Target, a helix-turn-helix domain protein from Flavobacteriaceae: MKSEIQLSVINIIRELRNDNDLSQAGFADIIGVSYGMIGNIESTKFSHKYTIEQLQKATQFFSFPFERLFMSELEASKNKREVIDLLIERIKIYDR

Starting nanobody (VHH): EVQLVESGGGLVQAGGSLRLSCVASGITISGKNLAWYRQPPGNERDWVATISKAGTSYADSVKGRFTVSRDNAKNTLYLQMNSLEPEDTATYYCWDPGSRIWGQGTLVTVSS

This is the structural model for those sequences.
């Protein structure tokens, strides 16, 4: 079962994928995962999630700041130290 | 066929302002994530700003000085550049990840 933060991150990536008219298979090719893996990650039925490396590839492709996967626009506008501390905290929760 | 055409570049003195435009055809920009990049002379393209449904984001070097926006009726992406510095000198490109299309770029030269 996916955690709240995992669902939130997955939903952001799914919206980016849909907004750019990419199929699950097309996106799998972009980030270098097997056919069907995106479907498993996006399904509430499974516990699959993106690895941090896969998230970095996805955000690089979409030109989307990595930290915005884990925090709001307002949170990301704080000073660098605050953003880094929050990012570390939320990545730890995501990876549990 | 998807096309992105940038305009609005030119020579400007430090401290000045410019607004760049990127007119899209072959796609509807409403709701898409779109980005501005810049390539300083002799260097790699650097990310500048992104607009998406989730809001806007900026590189640290331009935060507070640059604003990305769009006009859906004109199918146009904008970059408002204020308080320009010589280090902002570059060719500016708009980028659509979904179609993997770059514009041809518009040159901005900031003199001291």
């Amino acid at each position: 079962m996916k955690s709240e933060i995992q669902l939130s991150v997955i939903n952001i990536i799914r919206e980016l994928r849909n907004d750019n008219d990419l199929s699950q298979a097309g996106f799998a090719d972009i980030i270098g995962v097997s056919y069907g893996m995106i479907g498993n990650i996006e399904s509430t039925k499974f516990s699959h999630k993106y690895t941090i490396e896969q998230l970095q590839k996805a955000t690089q492709f979409f030109s989307f700041p990595f930290e915005r996967l884990f925090m709001s626009e307002l949170e990301a506008s704080k000073n660098k130290r605050e953003v880094i501390d929050l990012l570390i905290e939320r990545i730890k929760i995501y990876d549990r | 066929e998807v096309q992105l055409v940038e305009s609005g570049g030119g020579l400007v003195q430090a401290g000045g302002s410019l607004r760049l435009s990127c007119v899209a055809s072959g796609i509807t920009i409403s709701g898409k994530n779109l980005a501005w990049y810049r390539q300083p002379p002799g260097n790699e393209r650097d990310w500048v700003a992104t607009i998406s449904k989730a809001g806007t984001s900026y590189a640290d070097s331009v935060k507070g000085r640059f604003t990305v926006s769009r006009d859906n009726a004109k199918n146009t992406l904008y970059l408002q550049m204020n308080s320009l510095e010589p280090e902002d000198t570059a060719t500016y490109y708009c980028w659509d990840p979904g179609s993997r299309i770059w514009g041809q770029g518009t040159l901005v030269t900031v003199s001291s």

The site comprised target helix residues Glu15, Leu16, Asp19, Asn20, Phe61, Phe62, Arg68, Glu73, Ala76, Ser77 and Lys80, and loop residues Asp21, Leu22, Ser63, Phe64 and Pro65. Numbering is sequential along each chain. Nothing was measured; all structures and outcomes were computed. Each round made replacements in the parent, the best binder up to that point.

## Round 1

K32Y likely disfavored complex formation, by a wide margin. In the parent, Lys32 of CDR1 hydrogen-bonded to target Asn20; the variant could not be placed reliably. A flexible cation may suit this spot, between target Asp19 and Asp21, better than an aromatic ring.

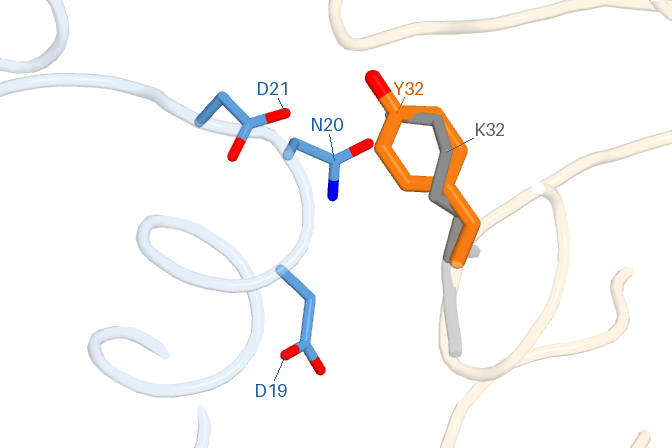
K32Y laid onto the parent's pose near target Asp19, Asn20 and Asp21, with the old side chain gray, the new orange and target residues blue. Dashes in these pictures mark polar contacts in a single prediction; the discussion ignores those that don't recur across predictions.

## Round 2

For K32F/N33E/G98Y, predicted binding was much lower. All three original residues had hydrogen-bonded to target Asn20, Gly98 through its backbone, and Asn33 also met target Leu16 and the Phe62 backbone. No dependable complex emerged, possibly because this polar network was disrupted.

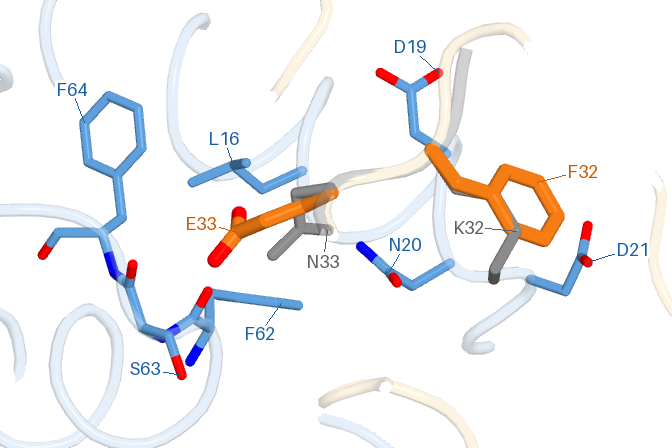
K32F/N33E laid onto the parent's pose near target Leu16, Asn20 and Phe62.

## Round 3

In the S52I/A54S/G55A variant, the modelled hold on the target was far weaker. In the parent's CDR2, Ser52 and Gly55 grazed target Phe64 and Glu73, respectively, while the Ala54 backbone bonded to target Arg68. The variant's placement was uncertain; losing glycine may have strained the turn.

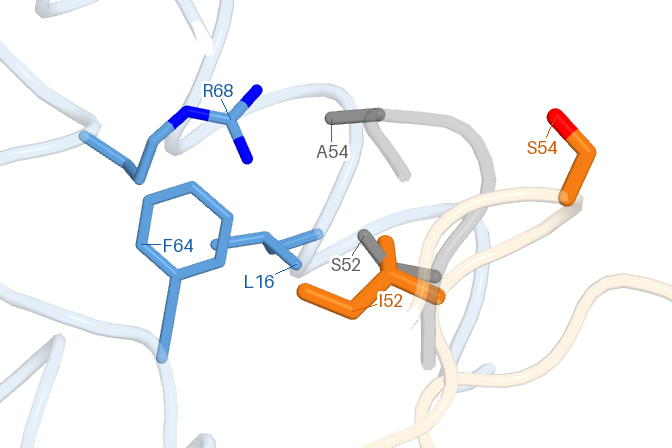
S52I/A54S beside target Leu16, Phe64 and Arg68.

## Round 4

The A35N/W95F variant was predicted to bind much worse. Binder Trp95 had hydrogen-bonded to target Ser63, with Ala35 close by. No reliable arrangement was found. Phenylalanine lacks the indole NH and asparagine needs more room than alanine, so either could have been responsible.

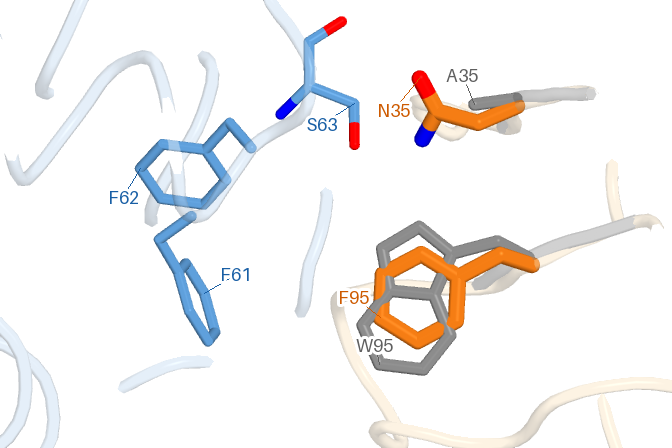
A35N/W95F laid onto the parent's pose near target Phe61, Phe62 and Ser63.

## Round 5

K32L/G98N likely hindered complex formation severely. Both binder positions had bonded to target Asn20, and the variant had no well-defined placement. Leucine cannot reproduce lysine's side-chain hydrogen bond, although its effect was not separated from that of G98N.

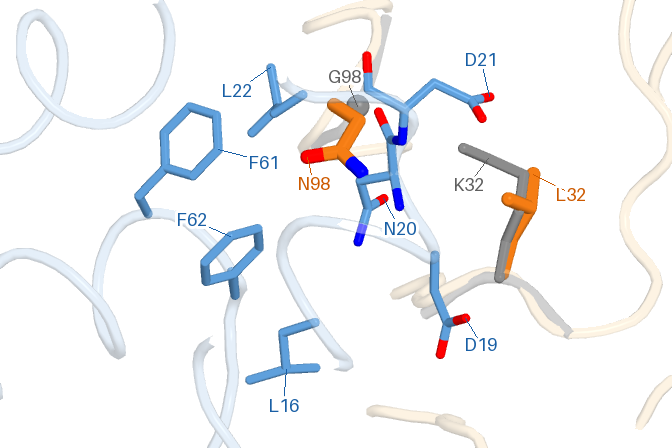
K32L/G98N laid onto the parent's pose near target Asn20, Asp21 and Leu22.

## Round 6

For N33T, computed binding was higher, and the variant became the parent. Like asparagine, Thr33 rested against target Leu16 and hydrogen-bonded to target Asn20. It gave up the bond to the target Phe62 backbone but engaged Asn20 through its own backbone, while binder Lys32 and Gly98 lost their bonds to that residue. The compact, branched threonine may have seated CDR1 better.

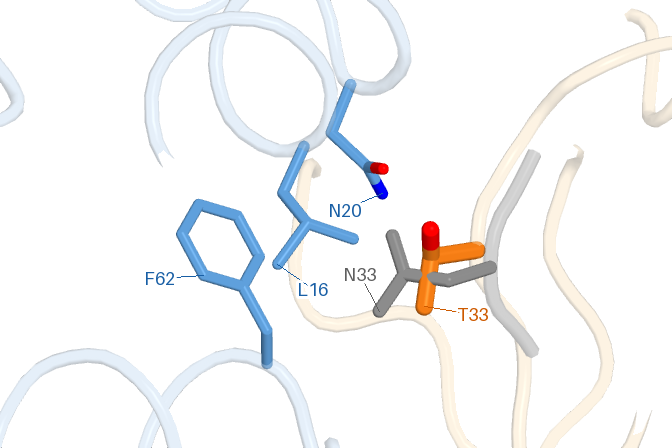
N33T beside target Leu16, Asn20 and Phe62.

## Round 7

With A54V/S57D/G98L, the binder's predicted hold was far weaker. Ser57 had lain against target Pro65, Ala54 had brushed target Phe64 and Arg68, and Gly98 had skimmed target Asn20 and Leu22. The variant could not be positioned with confidence; added bulk or a charge beside proline were plausible causes.

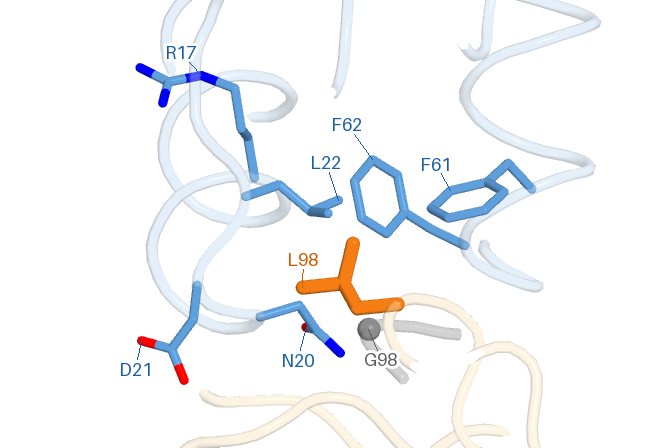
G98L laid onto the parent's pose near target Asn20, Leu22 and Phe61.

## Round 8

The S52Y variant was predicted to bind about equally and was not kept. Tyr52 settled against target Leu16 and Phe64, which serine had scarcely reached, but the added contact brought no evident benefit.

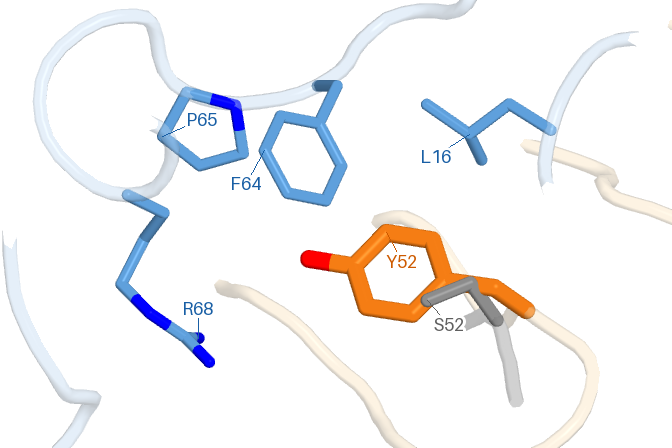
S52Y beside target Leu16, Phe64, Pro65 and Arg68.

## Round 9

K32H/T50L/R100M likely disfavored complex formation strongly. Binder Lys32 had lightly touched target Asp19, Asn20 and Asp21, Thr50 had bonded to the target Ser63 backbone, and Arg100 had leaned on target Phe61. No trustworthy complex resulted, perhaps reflecting loss of the threonine hydroxyl or of positive charge.

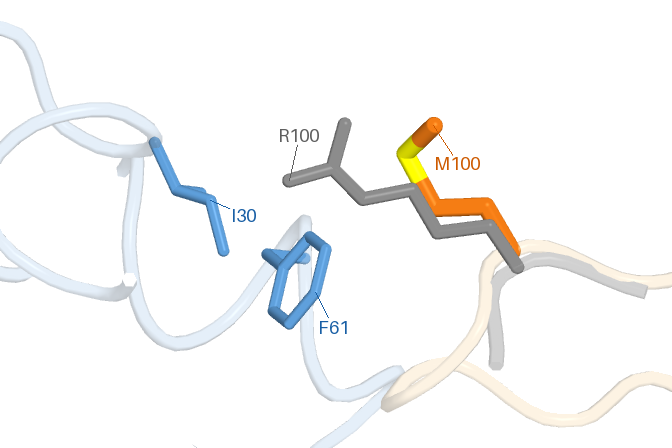
R100M laid onto the parent's pose near target Ile30 and Phe61.

## Round 10

For K32R/S52Y, modelled binding was higher, and both replacements were carried forward. Where lysine had made only glancing contact, Arg32 lay against target Asn20 and formed a salt bridge with Asp21. Tyr52 covered target Phe64 and hydrogen-bonded to Arg68. Because S52Y alone had been neutral, the gain probably required arginine, whose long side chain and guanidinium suit a carboxylate, though the two replacements may have cooperated.

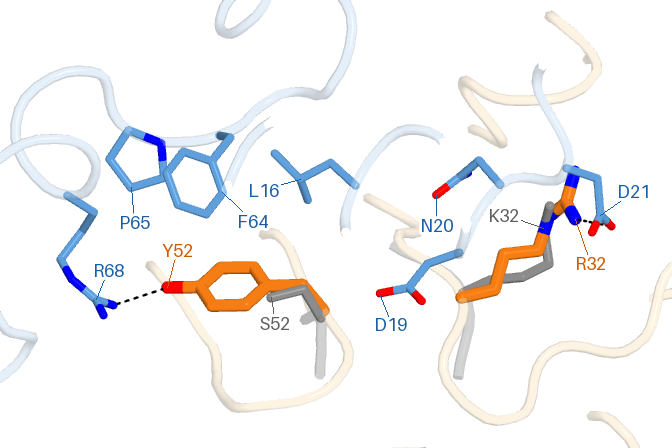
K32R/S52Y beside target Asn20, Asp21, Phe64 and Arg68.

## Round 11

In the G31L/R32Q/A35K variant, the computed hold was much weaker, and its placement was unresolved. Neutral glutamine could not retain the salt bridge to target Asp21. The other replacements enlarged small residues that had grazed target Asp19 and Ser63, so crowding may have contributed.

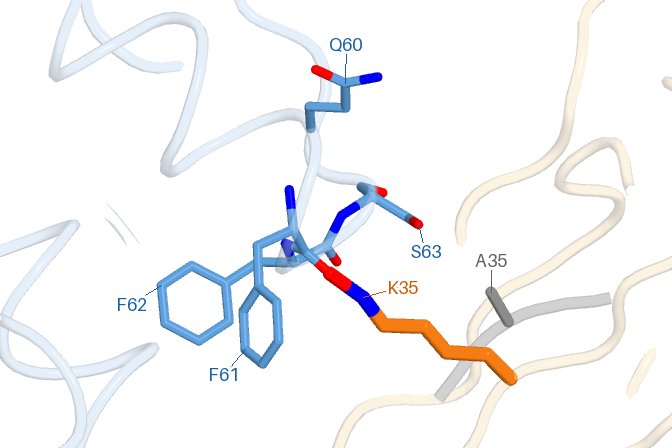
A35K beside target Gln60, Phe61, Phe62 and Ser63.

## Round 12

The G31S/S57A variant was expected to bind better and became the parent. Position 31 still only brushed target Asp19, and position 57 still rested on target Pro65, while the binder's Thr56 backbone gained a bond to target Arg68. Alanine may suit the nonpolar proline ring, but the contacts did not show which replacement helped.

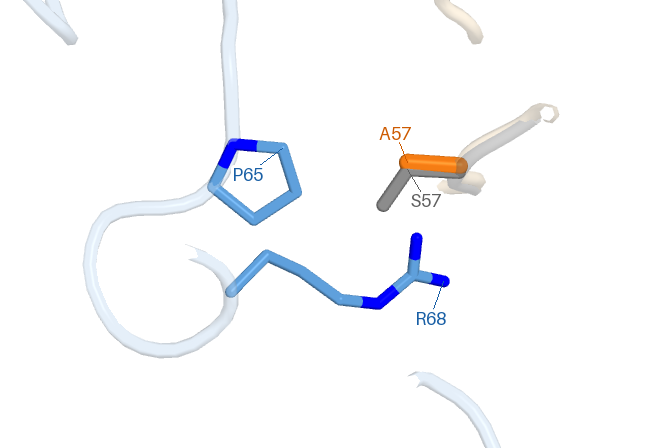
S57A beside target Pro65 and Arg68.

## Round 13

P97S likely impaired complex formation greatly. Pro97 of CDR3 had nestled against target Phe61 and Phe62; serine kept Phe62 and bonded to target Asn20. Binder Tyr37 also lost its packing against target Ser63, and Thr56 its backbone bond to target Arg68. The new hydrogen bond apparently could not compensate for proline's rigidity and nonpolar surface.

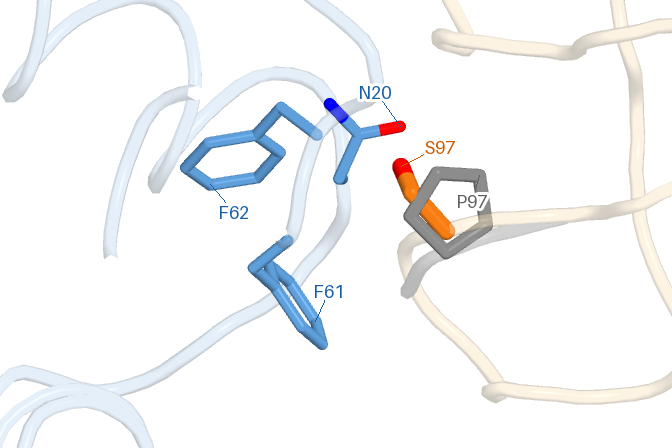
P97S beside target Asn20, Phe61 and Phe62.

## Round 14

For K53R/G98A/S99R, predicted binding was higher, and all three were retained. Lys53 had merely lain against target Asp19 in the parent, whereas Arg53 formed salt bridges with target Glu15 and Asp19. Ala98 fitted more closely than glycine against target Asn20, and Arg99 just reached target Asp21, where serine had lacked a steady partner.

Binder Trp47 and Lys63 gained bonds to the backbones of target Ser63 and Ala76, respectively, and Tyr52 met target Leu16. Binder Arg32, Pro97 and Arg100 lost packing against target Asn20, Phe61 and Ile30, respectively. Better charge pairing was a plausible explanation, but no replacement was tested alone.

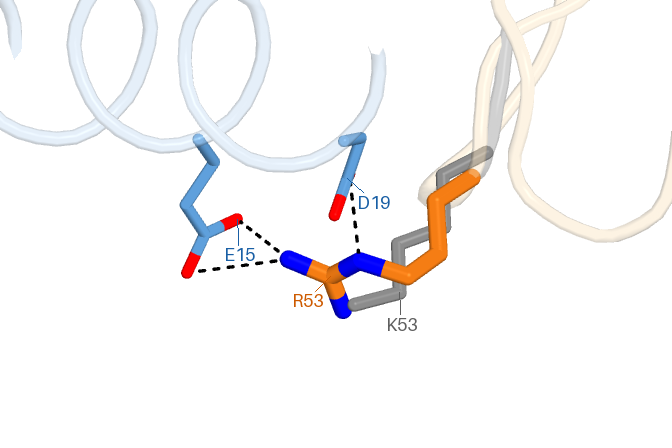
K53R beside target Glu15 and Asp19.

## Round 15

In the Y58I/A98Q variant, the modelled hold was far weaker. Ile58 lost tyrosine's faint contact with target Glu73, while Gln98 extended beyond target Asn20 to Leu22. The Arg32 salt bridge to target Asp21 vanished, as did the newly gained bonds from binder Trp47 and Lys63. Either replacement may have shifted the binder.

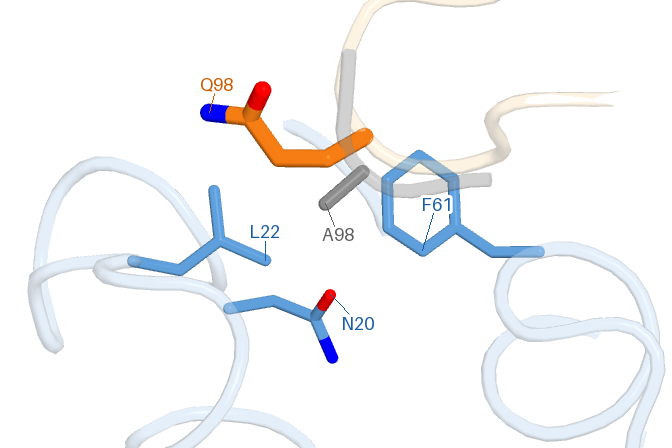
A98Q beside target Asn20, Leu22 and Phe61.

## Round 16

The Y52R/A98L/R100G variant was predicted to bind far worse and could not be reliably placed. Tyr52 had engaged target Leu16, Phe64 and Arg68, Ala98 had abutted target Asn20, and Arg100 had lain along target Phe61 and bonded to its backbone. Repulsion from Arg68, crowding at position 98 and loss of the Phe61 contact were all possible causes.

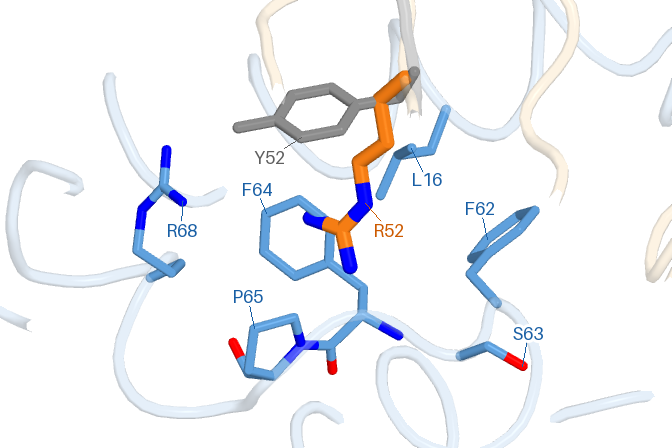
Y52R laid onto the parent's pose near target Leu16, Phe64 and Arg68.

## Final design and site preferences

The best design came from round 14, carried G31S/K32R/N33T/S52Y/K53R/S57A/G98A/S99R, and was predicted to bind far better than the start, with a confidently modelled interface.

Final sequence: EVQLVESGGGLVQAGGSLRLSCVASGITISSRTLAWYRQPPGNERDWVATIYRAGTAYADSVKGRFTVSRDNAKNTLYLQMNSLEPEDTATYYCWDPARRIWGQGTLVTVSS

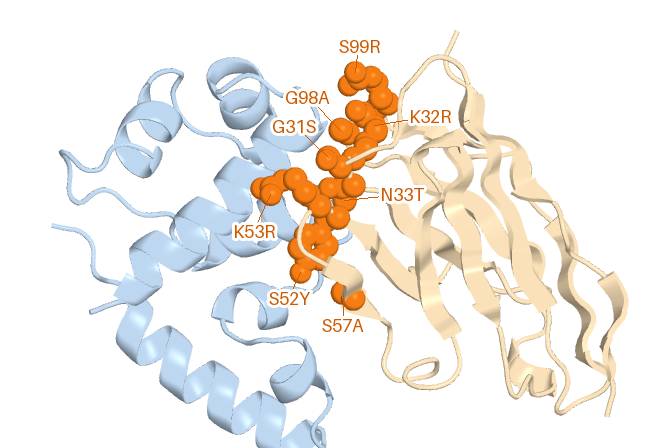
The final complex, with the target pale blue, the binder pale orange and side chains differing from the start as orange spheres.

At the target's acidic patch of Glu15, Asp19 and Asp21, the predictions favored arginine at binder positions 32 and 53, with Thr33 bonding to target Asn20. Around target Ser63, they favored keeping the hydrogen-bonding side chains of binder Tyr37, Trp47, Thr50 and Trp95. Nonpolar surfaces were met by binder Tyr52 at target Leu16 and Phe64, Ala57 at target Pro65, Pro97 at target Phe62 and Arg100 at target Phe61, while Thr56 bonded to target Arg68 and Glu73.

The clearest changes to avoid were tyrosine at binder position 32 and serine in place of Pro97, each tested alone. On the weaker evidence of combined replacements, the predictions also favored keeping a positive charge at 32, alanine at 35 and 54, and nothing larger than alanine at 98.